Side-chain changes in an antibody Fv against CheW

A glycine in a surface loop offers its bare backbone at the heart of this site, with leucines and acidic residues nearby. The target is the purine-binding chemotaxis protein CheW from Eubacteriales.

Target sequence: MEKQIIIFTLGEKHYAVNSDQVEEISKMMDSTVVPNAPKHIRGLINLRGNVVALVNLSELLRLKEKECYNNIVIMNKEDEKIGILVTEVKEVLKIQDEDIEKVSGDGKNGVVGIIQLGGNLVNYIDLERIIS

Starting antibody Fv: VH: EVQLVQSGAEVKKPGSSVKVSCKASGGSFSKHYMSWVRQAPGQGLEWMGGILLLTDTLNYAQKFQGRVTITADESTSTAYMELSSLRSEDTAVYYCARGDSLRMSPLIWGQGTLVTVSS VL: NFMLTQPHSVSESPGKTVTISCTRSSGDIGEISVYWYQQRPGSAPTTVIYRNDKRSSGVPDRFSGSIDSSSNSASLTISGLKTEDEADYYCQSLDNSVRVLVFGGGTKLTVL

Structure prediction before any mutation:
């Protein structure tokens, strides 16, 4: 089966998600800090009149993080929009299911597979599992 | 299924160049990595480099950097490897090898092209 | 930057089992999948094992691949040896840090 994936970076590491989980991709914009928010909530943005919470994906994946985010990956969860902070969105590709090597174990760090692209390792993640 | 058919054997003089072609049968040429691997007489396999058109990825082994040029033409499903400034130690069988889909690691091998460099 | 080390040669009698080792010098053997190639004299290599333990189409089930994290090695096991198995065998992995393919030095299998 063919899948369309969106490839992005968190720091120097490459990640991919199924495009079906993504509503849109925007440039980073200024956010409003929310006092006493959970550590992974960076703040709020106004996206065309909608209030969207910004989620620090590096924090959820327990990565050491640079504080430079150039893109926001917008997803829907239970009729709410959530913005996922990423360093940079690189490209959109169509791949086959067998190109995703499923990781052994429970996927605790949110990585459910590995994709090799000409020598680059790309961590395939399930955003719905990470955000839930 | 998929076959890789390489150009014929060549005899070259030192200092010249050689360009080996590798034509892939079957579809999805740009979605598969193509490697070039050589084998000198009585020796093991030595990776030279490869190309993945889907992502415009080009890799060269450090040993061959500056002497090897790898290209591909999607319209003819053909990959090329050109090795310049040939020396006698470049005498080898040169293989193209199609990767395990997007992976660099070979899955399907061409028949090989003998290149002999003699003075 | 790692190397894959194989024994230079192995031999065994028809009907027996042989195991060819492939030891990674640094980093984890399990980081990137290992492939195995068979090369009969005068022929191009063919892929017998891909992604650690998967047999290529047409490869008999007496060929198997495995990974051993404790010895940091991969193994190709051939049971029920036949004289037609006499060939050179190469393991291969990817050094992802520098994006190069790494081949083992090859193992000549002799079936006596």
């Amino acid at each position: 089966m063919e899948k369309q994936i969106i490839i992005f970076t968190l720091g120097e590491k490459h990640y991919a998600v199924n495009s079906d989980q993504v509503e849109e991709i925007s440039k980073m914009m200024d956010s409003t800090v929310v006092p006493n928010a959970p550590k992974h909530i960076r703040g709020l943005i106004n996206l065309r009149g909608n209030v969207v919470a910004l989620v620090n994906l590096s924090e959820l994946l327990r990565l050491k993080e640079k504080e430079c985010y150039n893109n926001i990956v917008i997803m829907n969860k239970e009729d709410e929009k959530i913005g996922i902070l990423v360093t940079e969105v690189k490209e959109v590709l169509k791949i086959q299911d067998e190109d995703i090597e499923k990781v052994s174990g429970d996927g605790k760090n949110g990585v459910v597979g590995i994709i090799q692209l000409g020598g680059n390792l790309v961590n395939y993640i399930d955003l719905e599992r990470i955000i839930s | 299924e998929v076959q890789l058919v390489q150009s014929g054997a060549e005899v070259k003089k030192p200092g010249s160049s050689v360009k080996v072609s590798c034509k892939a049968s079957g579809g999805s040429f740009s979605k598969h990595y193509m490697s070039w691997v050589r084998q000198a007489p009585g020796q093991g396999l030595e990776w030279m480099g490869g190309i993945l058109l889907l992502t415009d990825t080009l890799n060269y082994a450090q040993k061959f950097q500056g002497r090897v040029t790898i290209t591909a033409d999607e319209s003819t499903s053909t990959a090329y490897m050109e090795l310049s400034s040939l020396r006698s130690e470049d005498t080898a069988v040169y293989y193209c090898a199609r990767g395990d889909s997007l992976r660099m690691s070979p899955l399907i091998w061409g028949q090989g092209t003998l290149v002999t460099v003699s003075s | 930057n790692f190397m894959l080390t194989q024994p230079h040669s192995v031999s065994e009698s028809p009907g027996k089992t042989v195991t060819i080792s492939c030891t990674r010098s640094s980093g984890d053997i399990g980081e990137i999948s290992v492939y195995w190639y068979q090369q009969r004299p005068g022929s191009a290599p063919t892929t017998v094992i891909y992604r650690n333990d998967k047999r290529s189409s047409g490869v008999p089930d007496r060929f198997s691949g495995s990974i051993d994290s404790s010895s940091n090695s991969a193994s190709l096991t051939i049971s029920g040896l036949k004289t037609e198995d006499e060939a050179d065998y190469y393991c291969q992995s990817l050094d992802n840090s520098v994006r190069v393919l790494v081949f083992g030095g090859g193992t000549k299998l002799t079936v006596l």

All structures here are computed, and every effect on binding is a judgment drawn from a model's assessment of the interface, not a measurement. Antibody residues are marked heavy or light and numbered sequentially along each chain. Each round makes one change to the running best, initially the starting design.

1. Heavy S101, in CDR-H3, hydrogen-bonds to target D99. What does heavy S101L do? It is predicted to weaken binding greatly and is dropped. The antibody can no longer be placed reliably on the target. Leucine may be too bulky for a spot so close to D99.

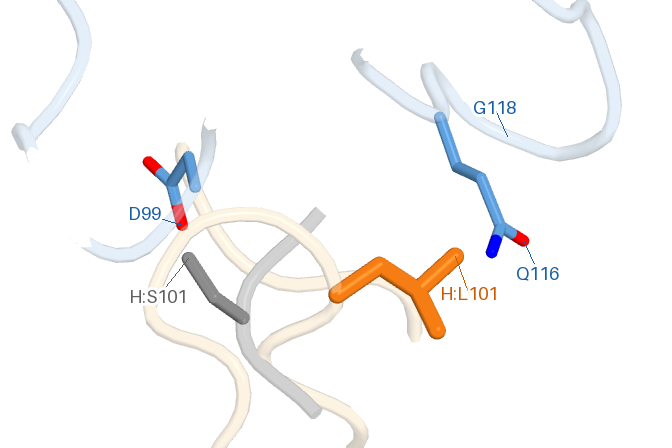
Heavy S101L is overlaid on the earlier pose by target D99, Q116 and G118, with the old side chain gray, the new one orange and target residues blue. Only one of the repeated predictions is pictured each time, with dashes for its possible hydrogen bonds; the text counts only contacts that most of the models share.

2. Light R51, in CDR-L2, grazes target E98 and E101. How does light R51N fare? Predicted binding weakens sharply, so arginine stays. The variant has no dependable modelled complex. Despite its scant contact, arginine plausibly attracts the two glutamates at a distance, as a short, neutral amide cannot.

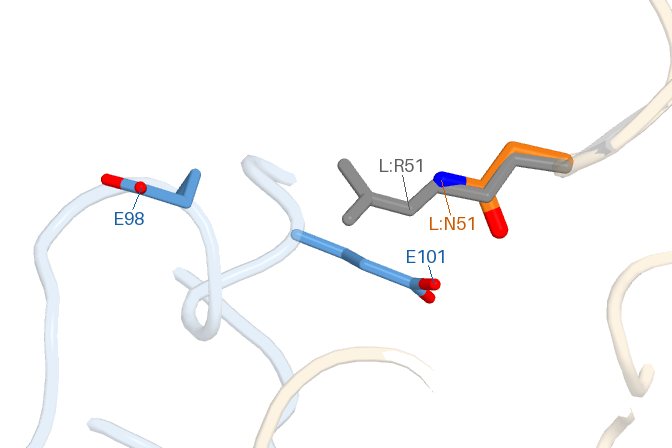
Light R51N is overlaid on the earlier pose near target E98 and E101.

3. Heavy L102, in CDR-H3, rests against target D99 and L117 and shares a backbone-to-backbone hydrogen bond with target G118. What follows from heavy L102A? The change is predicted to weaken binding and is set aside. The pose becomes uncertain. Alanine could still make the backbone bond, but may fill too little space to seat the loop.

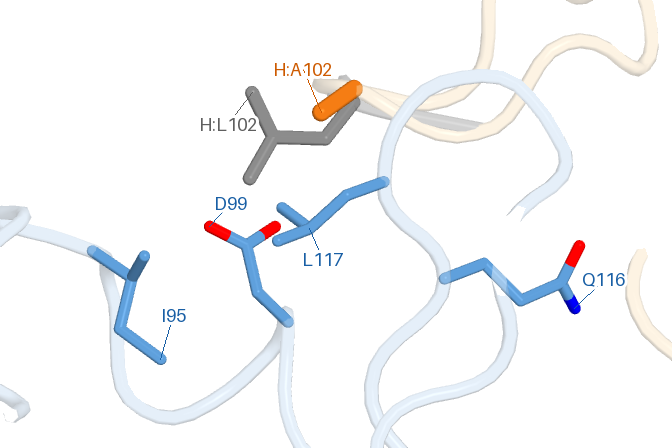
Heavy L102A appears on the earlier pose with target I95, D99, Q116 and L117.

4. Light S33, in CDR-L1, brushes target E101 and Q116. What happens with light S33L? Binding is predicted to weaken greatly, and the running best stands. No trustworthy pose emerges. A large, nonpolar side chain may crowd these polar neighbours.

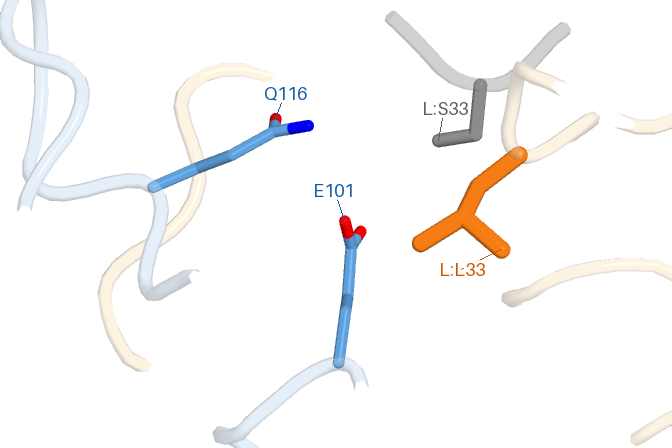
Light S33L is shown with target E101 and Q116.

5. Heavy R103, in CDR-H3, hydrogen-bonds to the backbone of target E98 and D99, lies against target E101 and Q116, and forms a salt bridge with E101. What does heavy R103Y bring? A large loss in binding is predicted, so arginine remains. The variant's placement is unresolved, probably because tyrosine supplies neither the positive charge nor arginine's several hydrogen-bond donors.

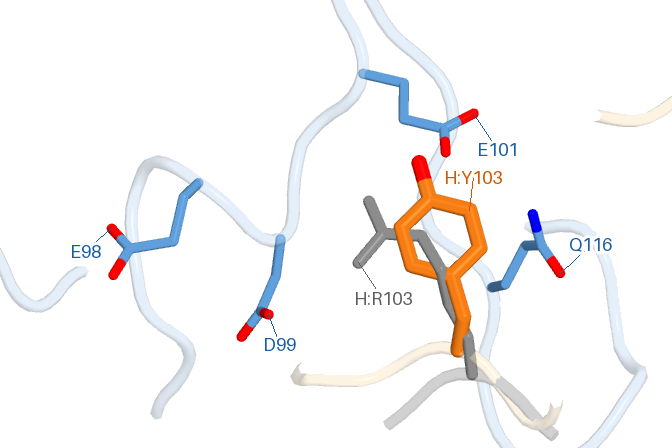
Heavy R103Y is laid onto the earlier pose beside target E98, D99, E101 and Q116.

6. Light N96, in CDR-L3, sits against target L121. How does light N96D compare? It is predicted to weaken binding severely and is discarded. The complex cannot be modelled with confidence. Aspartate has nearly the shape of asparagine, which points to its charge as the problem, beside a leucine and on an already acidic site.

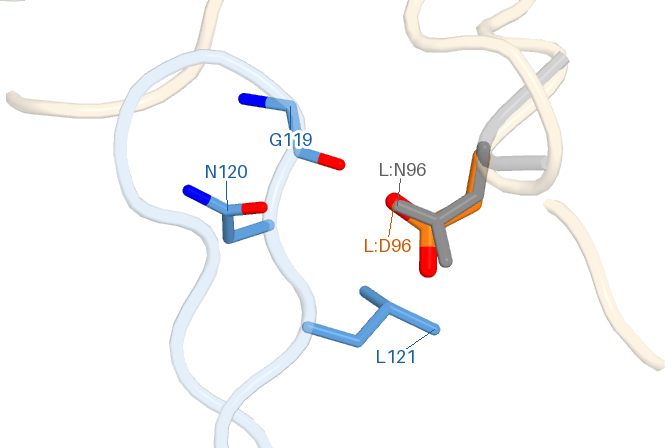
Light N96D appears on the earlier pose with target G119, N120 and L121.

7. What about light R51H, replacing the arginine that skirts target E98 and E101? Predicted binding is far weaker, and the starting design remains the running best. The pose is again unreliable. Histidine is shorter than arginine and mostly uncharged, so both replacements here suggest a need for reach and positive charge.

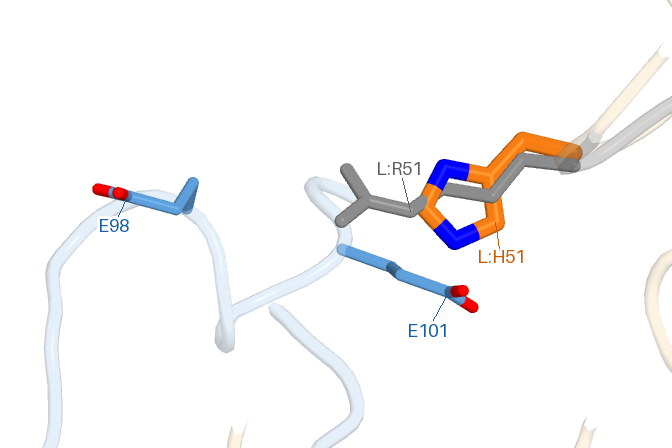
Light R51H is laid onto the earlier pose beside target E98 and E101.

8. Light N96A removes the amide from the residue lying against target L121. Which way does it go? This change is predicted to strengthen binding and joins the running best. Alanine keeps the contact with L121. A methyl group likely suits that nonpolar surface better than an amide or carboxylate, both of which are costly to strip of water.

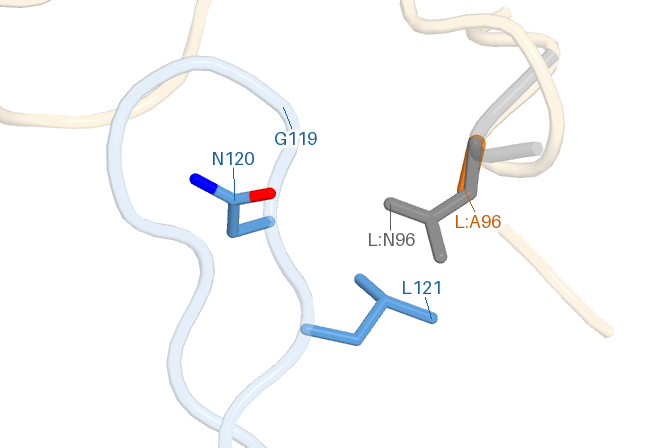
Light N96A is shown with target G119, N120 and L121.

9. In the new running best, heavy L102 contacts target L117 and bonds to the backbone of target G118. What does heavy L102N do? Predicted binding is about the same, so leucine stays. Asparagine preserves both interactions. Taken with the alanine result, this suggests that sufficient size matters more here than hydrophobicity, although alanine was tried before light N96A was present.

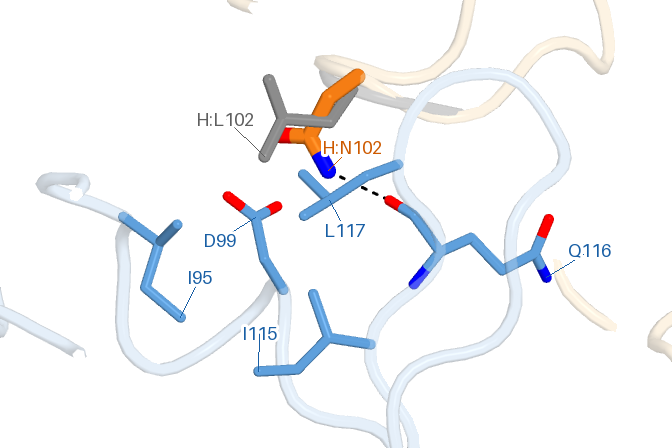
Heavy L102N is shown among target I95, D99, I115, Q116 and L117.

10. Heavy L54, in CDR-H2, leans on target L93. What is the effect of heavy L54F? Binding is predicted to hold steady, and the change is not kept. Phenylalanine meets the same L93, so either hydrophobic side chain seems to cover this patch adequately.

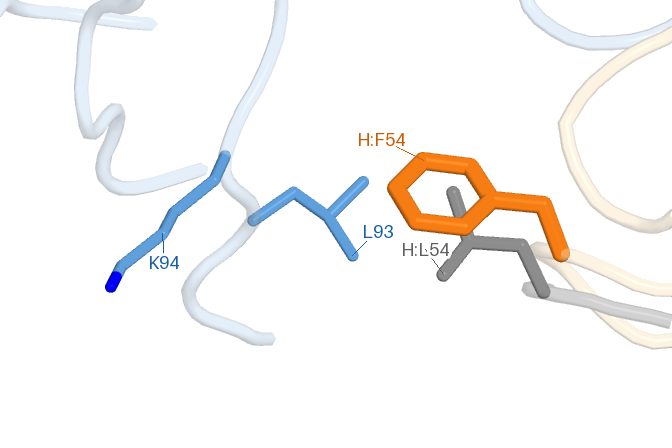
Heavy L54F is shown beside target L93 and K94.

11. Light L94, in CDR-L3, lies over target G119. How does light L94H fare? It is predicted to weaken binding greatly, so leucine is retained. No clear binding arrangement is found. Contact with glycine means a close approach to the backbone, where a rigid, polar ring may fit poorly.

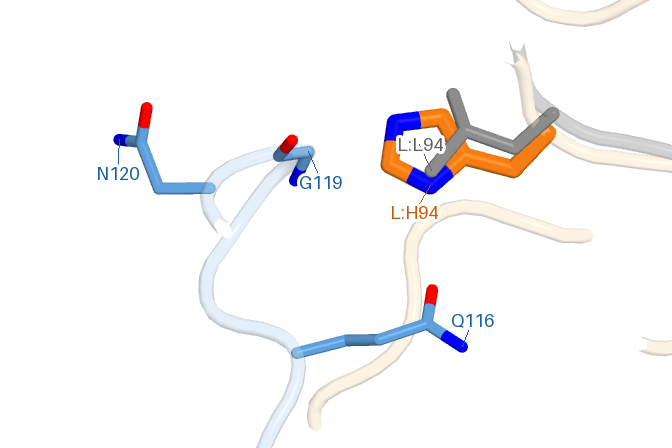
Light L94H is overlaid on the earlier pose near target Q116, G119 and N120.

12. Light S33T adds a methyl group to the serine just touching target E101 and Q116. What results? Predicted binding falls steeply, and serine stays. The variant's pose is doubtful. Since threonine keeps a hydroxyl yet shares leucine's fate, limited room is a reasonable inference, though the sparse contacts do not explain so large an effect.

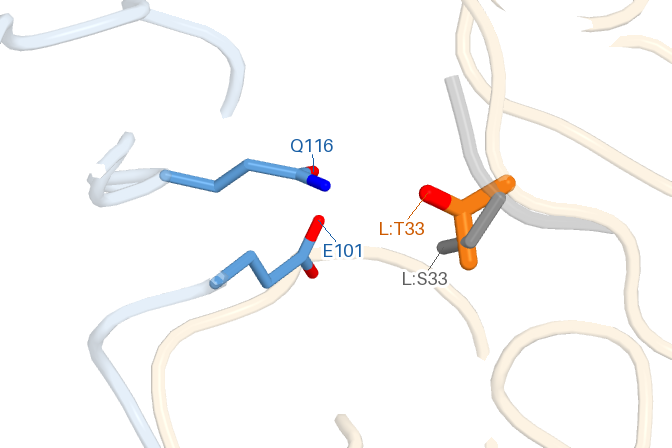
Light S33T appears on the earlier pose with target E101 and Q116.

13. Heavy S101G removes the side chain from the serine that hydrogen-bonds to target D99. What happens? Binding is predicted to strengthen, and the change is carried forward alongside light N96A. Glycine only grazes D99, but heavy L52 now meets target L117, heavy L102 reaches target I95, and heavy K31 regains the salt bridge to target E2 seen in the starting design. Glycine's small size and flexibility may let the heavy chain settle closer, where leucine would obstruct it.

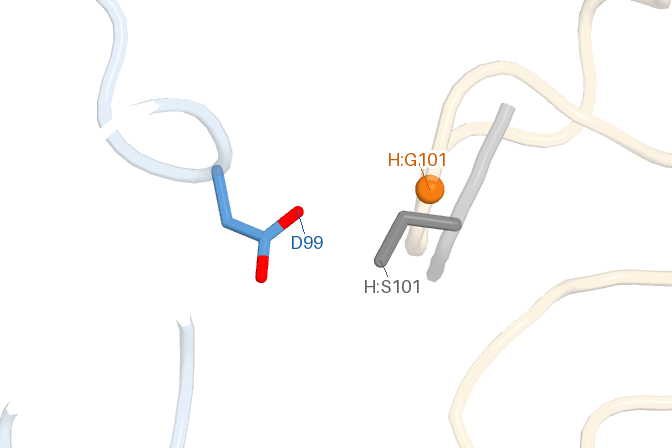
Heavy S101G is shown beside target D99.

14. Heavy Y33, in CDR-H1, covers target G118. What comes of heavy Y33K? The prediction is for much weaker binding, leaving the running best unchanged. The antibody has no convincing placement. A flexible, charged lysine probably cannot replace a flat ring against exposed backbone.

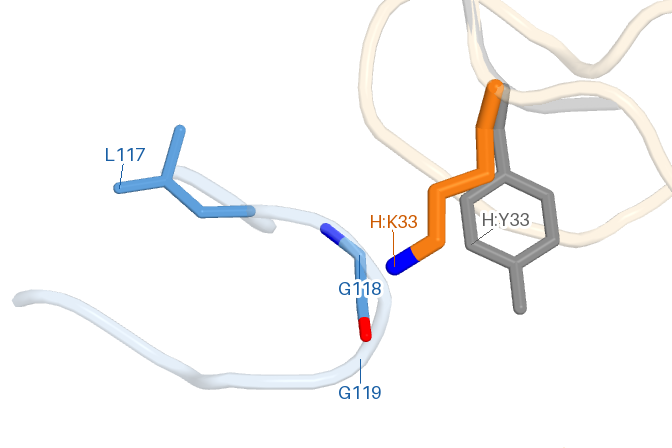
Heavy Y33K is laid onto the earlier pose by target L117, G118 and G119.

15. Heavy T57, in CDR-H2, makes glancing contact with target G118. How does heavy T57I compare? Predicted binding hardly moves, and threonine is kept. Isoleucine fits against target L117 and G118, and the contacts do not explain why this extra packing brings no gain.

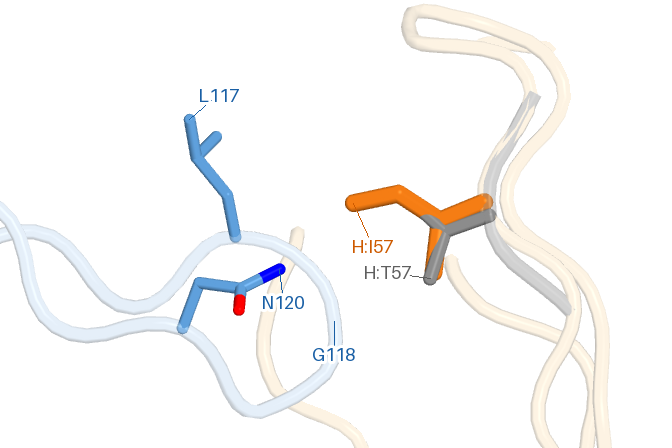
Heavy T57I is shown with target L117, G118 and N120.

16. Heavy Y33L swaps the ring over target G118 for a branched, nonpolar side chain. What does that do? It is predicted to weaken binding greatly, so tyrosine remains. Leucine still touches G118, but heavy L52 loses its contact with target L117. Together with the lysine result, this suggests that tyrosine's broad ring both covers the glycine and supports neighbouring packing.

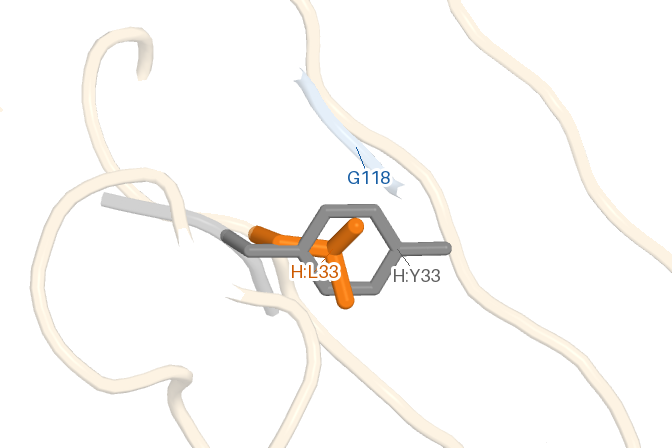
Heavy Y33L is shown beside target G118.

The best design overall carries light N96A and heavy S101G. Its interface is modelled with confidence, and it is predicted to bind far more strongly than the starting design.

Final sequence: VH: EVQLVQSGAEVKKPGSSVKVSCKASGGSFSKHYMSWVRQAPGQGLEWMGGILLLTDTLNYAQKFQGRVTITADESTSTAYMELSSLRSEDTAVYYCARGDGLRMSPLIWGQGTLVTVSS VL: NFMLTQPHSVSESPGKTVTISCTRSSGDIGEISVYWYQQRPGSAPTTVIYRNDKRSSGVPDRFSGSIDSSSNSASLTISGLKTEDEADYYCQSLDASVRVLVFGGGTKLTVL

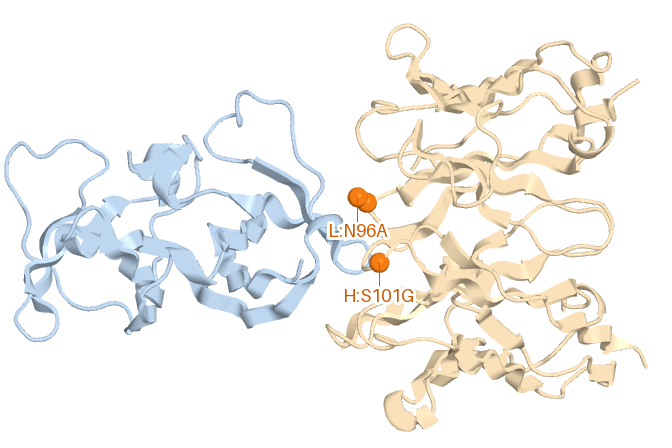
The whole final complex shows the target in pale blue and the antibody in pale orange, with light N96A and heavy S101G marked as orange spheres.

The predictions favor a binder that closely wraps the target's turn from L117 to L121. Heavy Y33 and M104 and light L94 and R99 cover its glycines, while heavy L102 hydrogen-bonds to the backbone of target G118 and light R99 to target N120. Tyrosine is preferred at heavy 33 and leucine at light 94, and heavy 102 accepts a medium-sized leucine or asparagine. The target's leucines suit nonpolar partners: light A96 on L121, heavy L52 on L117, and leucine or phenylalanine at heavy 54 on L93.

For the target's acidic stretch from E98 to E101, the predictions favor arginines at heavy 103 and light 51, with glycine at heavy 101 and serine at light 33. Heavy K31 adds a salt bridge to target E2, though it is never varied. The changes to avoid, by these predictions, are losing either of those arginines, adding bulk at heavy 101 or light 33, trimming heavy 102 to alanine, giving up the ring at heavy 33, and placing histidine at light 94 or a negative charge at light 96.